# Reworking an antibody Fv against an Aeropyrum DUF424 protein

The target is a DUF424 domain-containing protein from Aeropyrum: MAMFYIRRVETPEGLVMVLVTDEDVMERAVYDEERGVRIIVSRSFYGGSLGTEADAIKTIEKADIIVLTGEKSVSIGVRMGLVNPDSVLEVKGIKQVQVFKFSY

The starting Fv, with heavy chain (HC) and light chain (LC) each numbered sequentially: VH: QVQLVQSGAEVKKPGASVKVSCKASGYTLTGSLINWMRQAPGQGLEWMGWIIPNDDLPTYADKFQGRVTFTLDTSISTAYMELSRLRSDDTAVYYCARLQKEIKVLKYWGQGTLVTVSS VL: DVVMTQSPLSLPVTLGQPASISCRSSQSLLNDNGKNLLHWYLQKPGQSPQLLIYLASNRASGVPDRFSGSGSGTDFTLKISRVEAEDVGVYYCMQQKQLPLTFGQGTKLEIK

Folding the sequences together gives this model.
């Protein structure tokens, strides 16, 4: 059973941000010099409690902003119908997507 | 109370870069979701993207991917938008904006920065 | 992308008469909680956009009650019951349901 780093943060605007990150991408940094883009998965920002896919889904359901990092994490968002495939950034095999989902 | 003050108008040549600043007054930008829009003369508003607080977590609209960079300097409560390889059709007023906490809707807009790109 | 289409694009109005602006989205703006993530802005000449109506029908703080918003899903309307001189400017609808955030083309309201 895959495990995920799950973190919940409240922004100054009062938005709930949830980060779900694959275990195998934590602490990685990758650069695409041609496009001038990068993905840096720092533990200080992306670190959190380890949980299952079910834990991640439950936390995502209450979020306003969702940051999914890694193939398995992005796949959760796809199965939940939240991810626009054109919005997924991929750098050297690491995927990341941000989803804006108002929970009014 | 919350006020966003932008840097002054700029004139640039094609191929150059421009960096527009957006300073928060009365509150820090630390952790704030900052949006960038632009408006070409006589035309409508276009969302360029936003930056989520902390290290290099911007989202850019596809049209600007590869040419735009958003950054945040929390020590002086200032956000930046840099657009490179400027073309004449980048002539526009550029705006920063943030959500109002109580309603979570874009409400606070900077005054705008005119960037003119001409030979 | 969600396409936002406004009509009319030009709206000359006699002072004191009503005005109505339509906004149509290419996708439903209704979220899972039954809220329409559609907002209206007025950009007065030489100014930044200012929020008028949020979530389709709620007036922002300080907005006169002659402004009202209605609609759901894909079809939305902004109404001004009696146009005043200070209402001149360009009106935009904007969707905040998904990225990229998108605006209508704008409706320029003028006093004739």
């Amino acid at each position: 059973m895959a495990m995920f780093y799950i973190r919940r943060v409240e922004t100054p605007e009062g938005l709930v941000m949830v980060l779900v990150t694959d275990e195998d991408v934590m602490e990685r940094a990758v650069y695409d010099e041609e496009r001038g883009v990068r993905i840096i998965v720092s533990r200080s920002f992306y670190g959190g409690s380890l949980g299952t896919e079910a834990d991640a889904i439950k936390t995502i359901e209450k979020a306003d902003i969702i940051v999914l990092t890694g193939e398995k994490s992005v796949s959760i968002g796809v199965r939940m119908g939240l991810v626009n495939p054109d919005s997924v950034l991929e750098v050297k095999g690491i995927k990341q997507v941000q989803v804006f989902k108002f929970s009014y | 109370q919350v006020q966003l003050v932008q840097s002054g108008a700029e004139v640039k040549k094609p191929g150059a870069s421009v960096k527009v600043s957006c300073k928060a007054s009365g509150y820090t930008l630390t952790g704030s979701l900052i949006n960038w829009m632009r408006q070409a003369p006589g035309q409508g508003l276009e969302w360029m993207g936003w930056i989520i607080p902390n290290d290099d977590l911007p989202t850019y609209a596809d049209k600007f991917q590869g040419r735009v960079t958003f950054t945040l300097d929390t020590s002086i409560s200032t956000a930046y938008m840099e657009l490179s390889r400027l073309r004449s059709d980048d002539t526009a007023v550029y705006y920063c904006a943030r959500l109002q906490k109580e309603i979570k809707v874009l409400k606070y807009w900077g005054q705008g920065t005119l960037v003119t790109v001409s030979s | 992308d969600v396409v936002m289409t406004q009509s009319p694009l030009s709206l000359p109005v006699t002072l004191g008469q009503p005005a109505s602006i339509s906004c149509r989205s290419s996708q439903s703006l209704l979220n899972d909680n039954g809220k329409n993530l559609l907002h209206w802005y007025l950009q007065k000449p030489g100014q930044s956009p200012q929020l008028l109506i949020y979530l389709a029908s709620n007036r922002a703080s300080g907005v006169p009650d002659r402004f009202s918003g209605s609609g759901s899903g894909t079809d939305f309307t902004l109404k001004i019951s009696r146009v005043e001189a200070e209402d001149v400017g360009v009106y935009y609808c904007m969707q905040q349901k998904q990225l990229p955030l998108t605006f209508g083309q704008g409706t320029k309201l003028e006093i004739k």

The structures and binding effects that follow, however plausible, are computed rather than measured.

## Design 1: HC K104F and LC Q96I

HC Lys104, in CDR-H3, lies against target Leu15 and Tyr104, forms a salt bridge with Asp64 and makes a backbone hydrogen bond to Tyr104. LC Gln96, in CDR-L3, rests on target Phe100 and Phe102. With both swapped, the binder's predicted hold on the target is far weaker.

The complex cannot be modelled reliably, so there are no new contacts to read. Leaving target Asp64 without its charged partner is a plausible cost, but either swap could be responsible.

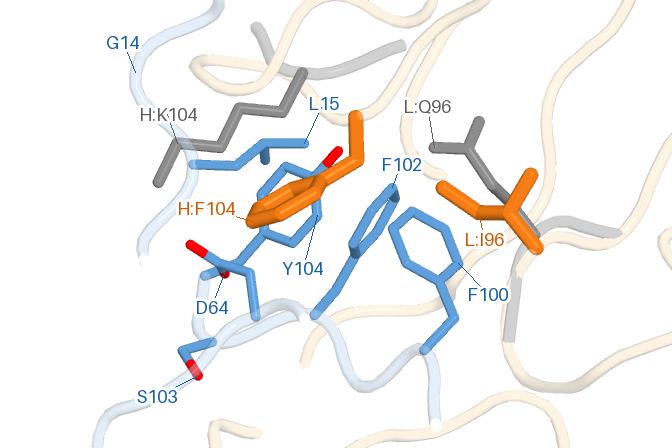
HC K104F and LC Q96I laid onto the parent's pose, old side chains gray and new ones orange, with target residues including Leu15, Asp64, Phe100, Phe102 and Tyr104 in blue. The close-ups each come from a single predicted structure, whose polar contacts are dashed; only those that persist from model to model count as bonds in the text.

## Design 2: LC A60F and LC Q96R

LC Ala60, in CDR-L2, has no lasting contact with the target, while LC Gln96 meets target Phe100 and Phe102. For the modelled complex, this pair is a strongly affinity-reducing change.

Again no trustworthy pose emerges. Since only position 96 starts at the interface, the likelier culprit is a long, charged arginine crowding those rings.

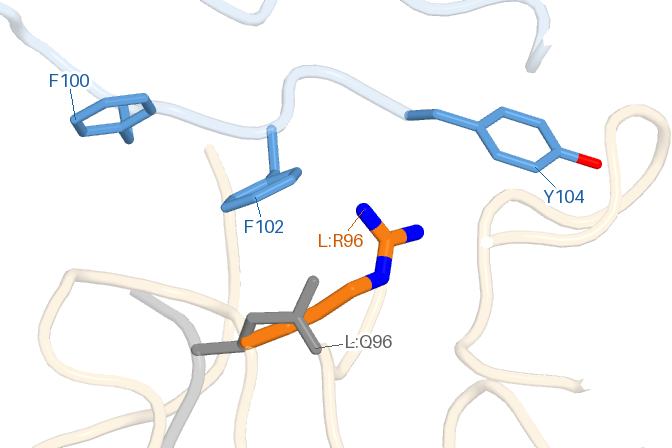
LC Q96R with target Phe100, Phe102 and Tyr104.

## Design 3: HC K101Y and LC L99T

HC Lys101, in CDR-H3, lies along target Glu13 and Gly14, and LC Leu99, in CDR-L3, touches target Phe100. There is reason to expect that these swaps make binding weaker.

Both new residues keep the same partners, and HC Trp50 even gains target Phe102, so the contacts don't explain the loss. Removing positive charge near Glu13, or hydrophobic surface from Phe100, might.

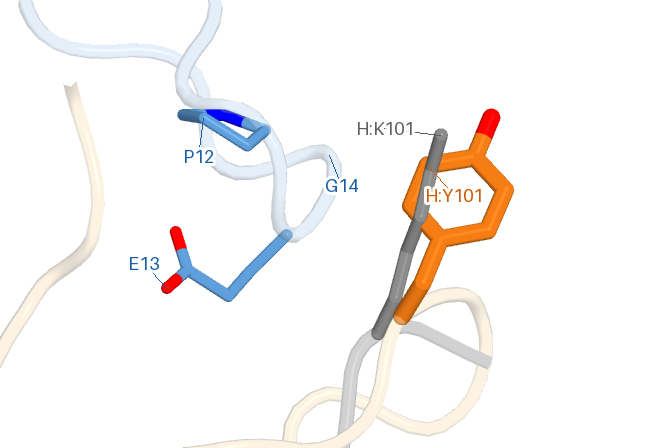
HC K101Y beside target Pro12, Glu13 and Gly14.

## Design 4: HC I52L and HC D55Q

In CDR-H2, HC Ile52 sits against target Met17, and HC Asp55 just grazes target Ser42. Carrying both swaps, the binder is predicted to bind about as before.

HC Leu52 now meets target Ile65, HC Gln55 reaches Phe45 and HC Asp56 picks up Ile40, but HC Leu57 loses target Phe45 and Val67. The packing seems to be redistributed without net gain, and the parent sequence stays.

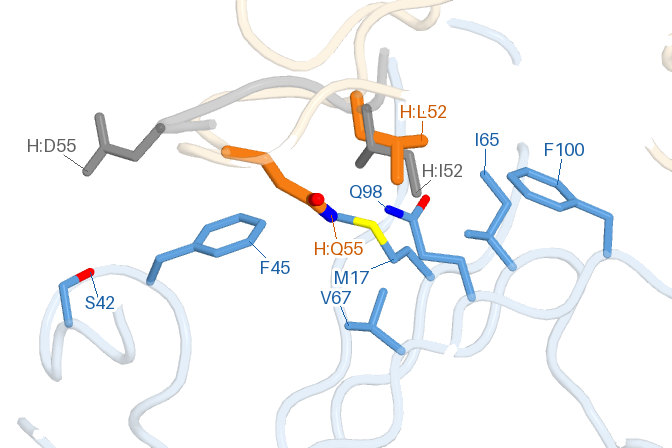
HC I52L and D55Q among target residues including Met17, Ser42, Phe45 and Ile65.

## Design 5: HC K101G and LC Q96M

HC Lys101 contacts target Glu13 and Gly14, and LC Gln96 spans target Phe100 and Phe102. In this variant, the binder's computed hold on the target is weaker.

HC Gly101 makes a main-chain hydrogen bond with target Glu13, and HC Lys104 settles against Asp64, while LC Met96 keeps only Phe102. Lost side-chain packing at either swapped site may outweigh the gains, and glycine could also loosen CDR-H3.

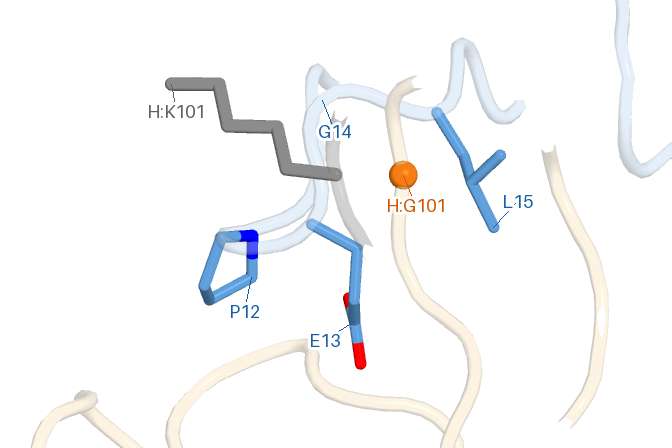
HC K101G with the target stretch from Pro12 to Leu15.

## Design 6: HC P53F and HC E102N

HC Pro53, in CDR-H2, only brushes target Phe45, and HC Glu102, in CDR-H3, has no consistent partner on the target. The pair is predicted to be an affinity-enhancing change, and this becomes the parent sequence.

HC Asn102 forms a backbone-to-backbone hydrogen bond with target Glu13, whereas HC Phe53 finds no stable contact here. The new bond and the removal of an acid near Glu13 offer a reasonable explanation, though neither swap is tested alone.

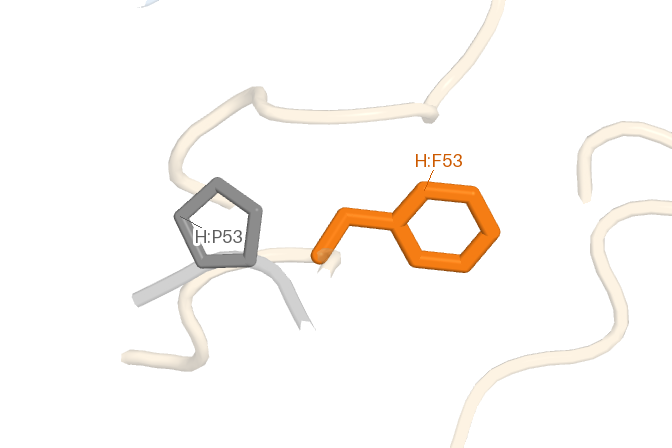
HC P53F, with no target residue near enough to draw.

## Design 7: LC N31V and LC N33I

In CDR-L1, LC Asn31 and Asn33 hydrogen-bond to the backbone of target Phe102 and Tyr104, respectively. We can expect these swaps to make binding neither much stronger nor much weaker, and they are not kept.

Both bonds go: LC Val31 disengages and LC Ile33 only skims Tyr104. Elsewhere, CDR-H3 loses contacts, including the salt bridge from HC Arg98 to target Glu13, while HC Tyr27 takes up Pro12 and Glu13. That new engagement may compensate, or the asparagine bonds may be worth little.

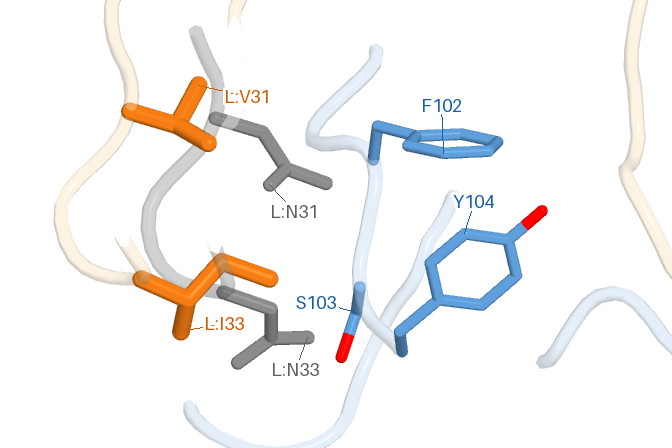
LC N31V and N33I alongside target Phe102, Ser103 and Tyr104.

## Design 8: HC K107A and LC K35Y

HC Lys107, in CDR-H3, makes no persistent target contact, and LC Lys35, in CDR-L1, leans on target Tyr104. So altered, the binder is modelled as binding much as before, and the parent sequence stands.

LC Tyr35 covers the same residue, apparently an even trade. HC Tyr27 gains target Pro12, while HC Asn102 loses its bond to Glu13 and HC Lys104 slips off Gly14.

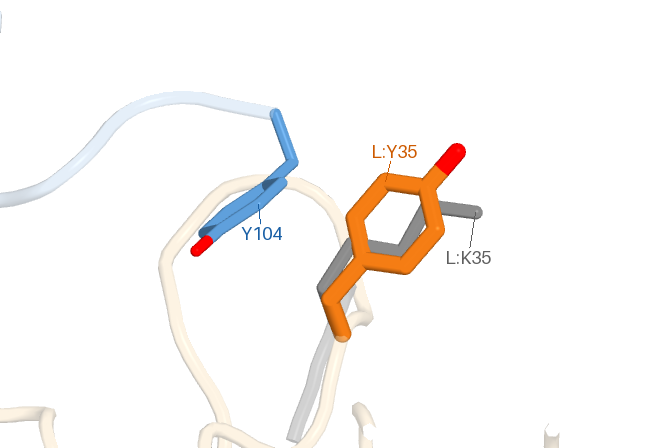
LC K35Y next to target Tyr104.

## Design 9: HC T30V and HC D55I

HC Thr30, in CDR-H1, lightly touches target Pro12, and in this parent HC Asp55 lies against target Phe45. With the two swaps, the binder's predicted hold is essentially unchanged.

Valine and isoleucine simply reproduce those contacts, suggesting that the added hydrophobic surface finds little more to bury. Neither is carried forward.

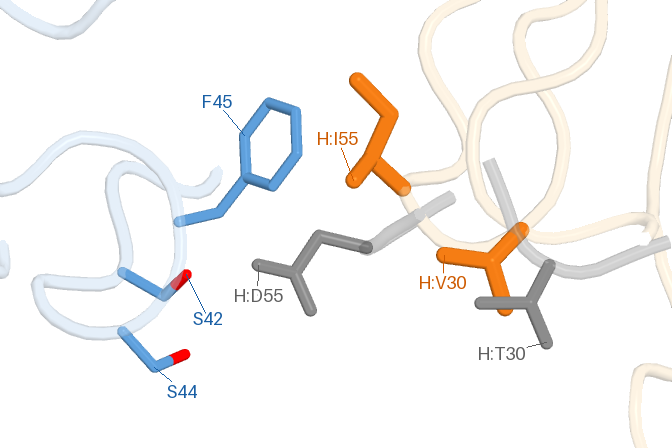
HC D55I and T30V, with target Ser42, Ser44 and Phe45.

## Design 10: HC T59Q and HC V105S

HC Thr59, in CDR-H2, hydrogen-bonds to target Gln98, and HC Val105, in CDR-H3, grazes target Tyr104. For the computed complex this is an affinity-neutral change, so the parent sequence remains.

HC Gln59 only brushes target Gln98 and Phe100, and HC Ser105 stays marginal. The backbone of HC Pro58 gains a hydrogen bond to Gln98, perhaps replacing the threonine's.

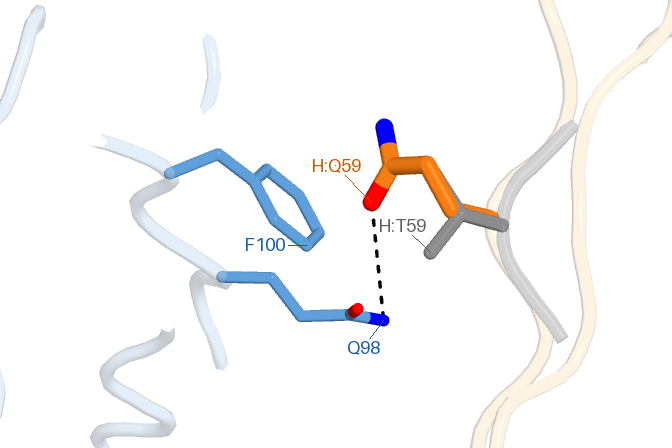
HC T59Q near target Gln98 and Phe100.

## Design 11: LC N33D and LC K35Y

Both CDR-L1 positions face target Tyr104: LC Asn33 bonds to its backbone and LC Lys35 rests against it. There is reason to expect stronger binding from this pair, and both swaps join the parent sequence.

The new residues keep those roles. Farther off, HC Leu33 gains target Leu15, HC Asp56 gains Phe45 and HC Leu57 gains Gln98, while HC Lys104 releases Gly14. K35Y is also part of the neutral design 8, which hints that the aspartate or the combination matters, but the local contacts don't show why.

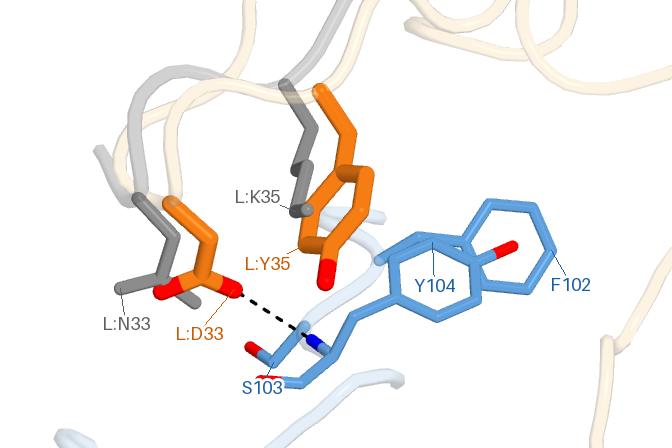
LC N33D and K35Y with target Phe102, Ser103 and Tyr104.

## Design 12: HC W50I and HC L57W

In CDR-H2, HC Trp50 sits on target Phe100, and HC Leu57 nestles among target Met17, Phe45, Val67 and Gln98. With both replaced, the binder is predicted to bind about as readily as before, and the swaps are dropped.

HC Ile50 retains Phe100. HC Trp57 lies instead against target Leu89, Gln96 and Gln98, with a backbone hydrogen bond to the last. HC Leu33 adds target Thr11 and Ile65, but HC Lys104 and LC Leu37 lose Phe102. The gains and losses appear to cancel.

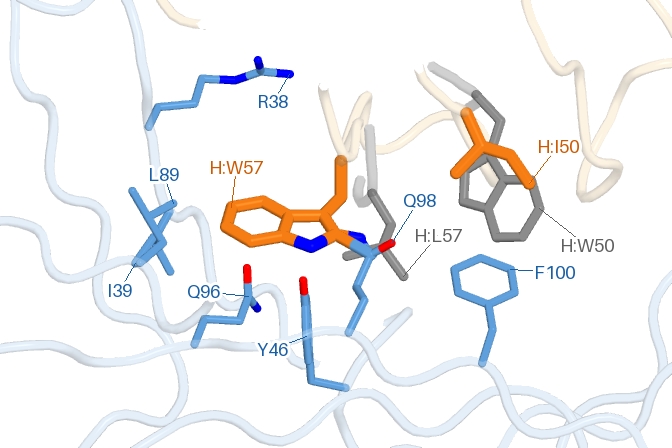
HC L57W and W50I with target residues including Leu89, Gln96, Gln98 and Phe100.

## Design 13: HC L99F and LC Q96E

HC Leu99, in CDR-H3, touches target Glu13, Leu15 and Phe102, and LC Gln96 also meets Phe102. In this variant, the binder's modelled hold is weaker.

HC Phe99 keeps Glu13 and Phe102 but loses Leu15, and LC Glu96 stays on Phe102. A poorly fitting ring or a partly buried carboxylate could be the cost, despite added contacts from HC Leu33 to target Ile65 and from HC Lys104 to target Tyr104.

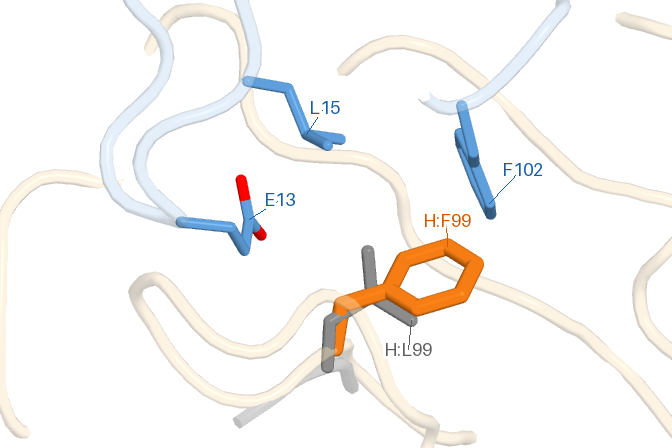
HC L99F amid target Glu13, Leu15 and Phe102.

## Design 14: HC L57K and HC K101R

HC Leu57 occupies the target patch of Met17, Phe45, Val67 and Gln98, while HC Lys101 lies on target Glu13. The pair is predicted to reduce affinity sharply.

HC Lys57 leaves that patch and hydrogen-bonds to target Gln96. HC Arg101 keeps Glu13 and adds a bond to the backbone of target Pro12. With the arginine swap so conservative, suspicion falls on the lysine, which, unlike tryptophan in design 12, finds no replacement packing.

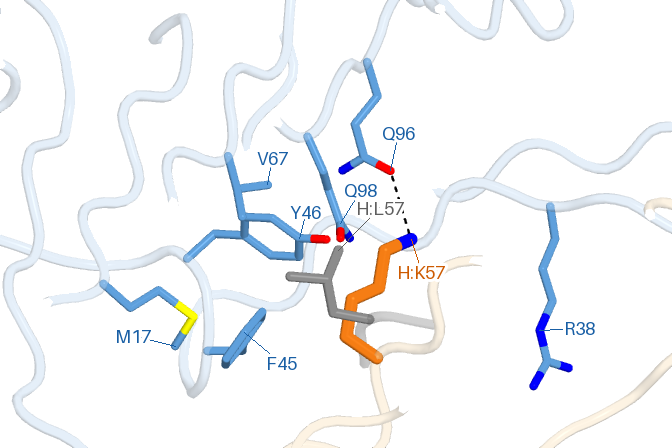
HC L57K with target residues including Met17, Phe45, Val67, Gln96 and Gln98.

## Design 15: HC D56I and HC L57Y

HC Asp56 touches target Phe45, and its CDR-H2 neighbour HC Leu57 covers target Met17, Phe45, Val67 and Gln98. There is reason to expect that these swaps make binding far stronger, and both enter the parent sequence.

HC Ile56 takes over Met17, Phe45 and Gln98, while HC Tyr57 reaches target Val37 and makes a backbone hydrogen bond to Gln98. Target Phe102 trades HC Lys104 and LC Leu37 for HC Leu33 and Trp50. The swaps probably cooperate, with isoleucine keeping the hydrophobic patch covered as tyrosine reaches beyond it.

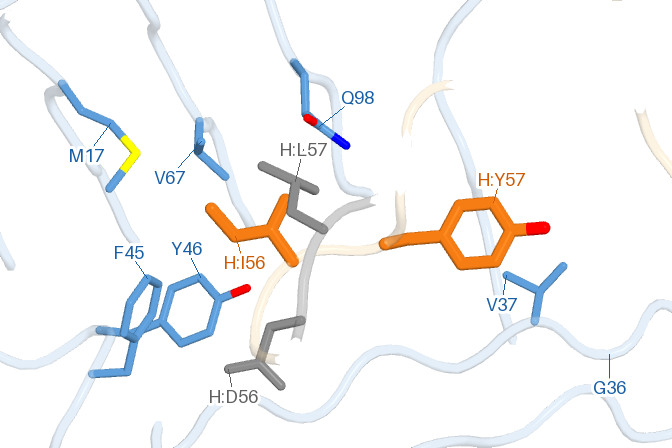
HC D56I and L57Y, the old binder laid onto the new pose, with target residues including Met17, Val37, Phe45 and Gln98.

## Design 16: HC T59L and HC Q100Y

HC Thr59 now only skims target Gln98 and Phe100, and HC Gln100, in CDR-H3, grazes target Glu13. Bearing these swaps, the binder is expected to bind as before, and the parent sequence is retained.

HC Leu59 hardly reaches Gln98, HC Tyr100 hardly reaches Glu13, and HC Leu33 loses target Phe102. Both swapped sites seem too peripheral to matter much.

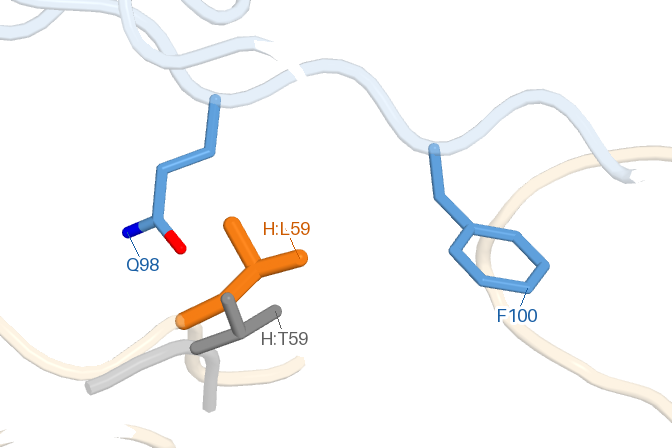
HC T59L beside target Gln98 and Phe100.

## What this target wants from a binder

Design 15 is the best overall, with far stronger predicted binding than the start and a confidently modelled interface. It carries HC P53F, D56I, L57Y and E102N, plus LC N33D and K35Y.

Its sequence is: VH: QVQLVQSGAEVKKPGASVKVSCKASGYTLTGSLINWMRQAPGQGLEWMGWIIFNDIYPTYADKFQGRVTFTLDTSISTAYMELSRLRSDDTAVYYCARLQKNIKVLKYWGQGTLVTVSS VL: DVVMTQSPLSLPVTLGQPASISCRSSQSLLNDDGYNLLHWYLQKPGQSPQLLIYLASNRASGVPDRFSGSGSGTDFTLKISRVEAEDVGVYYCMQQKQLPLTFGQGTKLEIK

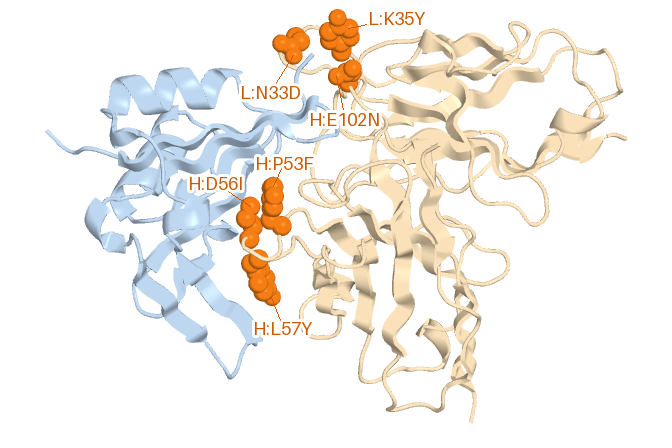
The final complex, target pale blue and binder pale orange, with side chains that differ from the start as orange spheres.

The predictions favor hydrophobic cover over target Met17 and Phe45, supplied in the final model by HC Phe53 and Ile56, with an aromatic HC Tyr57 on target Val37 and its backbone bonded to Gln98.

Around target Glu13, they favor positive charge and main-chain hydrogen bonds: a salt bridge from HC Arg98, HC Lys101 alongside, and the backbones of HC Leu33 and a neutral HC Asn102. Nearby, HC Leu99 covers target Leu15 and HC Lys104 pairs with target Asp64.

The target's C-terminal aromatics are best served by largely uncharged packing: HC Trp50, LC Gln96 and LC Leu99 around Phe100 and Phe102, and LC Tyr35, Leu37 and Leu55 around Tyr104. Small polar residues at LC 31 and 33 bond to the backbone there, though they appear replaceable.

The predictions argue against lysine at HC 57 and against disturbing LC Gln96, HC Lys101, HC Lys104 or either chain's Leu99, with the caution that all this evidence comes from paired swaps. Extra hydrophobic surface at the rim, at HC 30, 59 or 100, brings no predicted gain.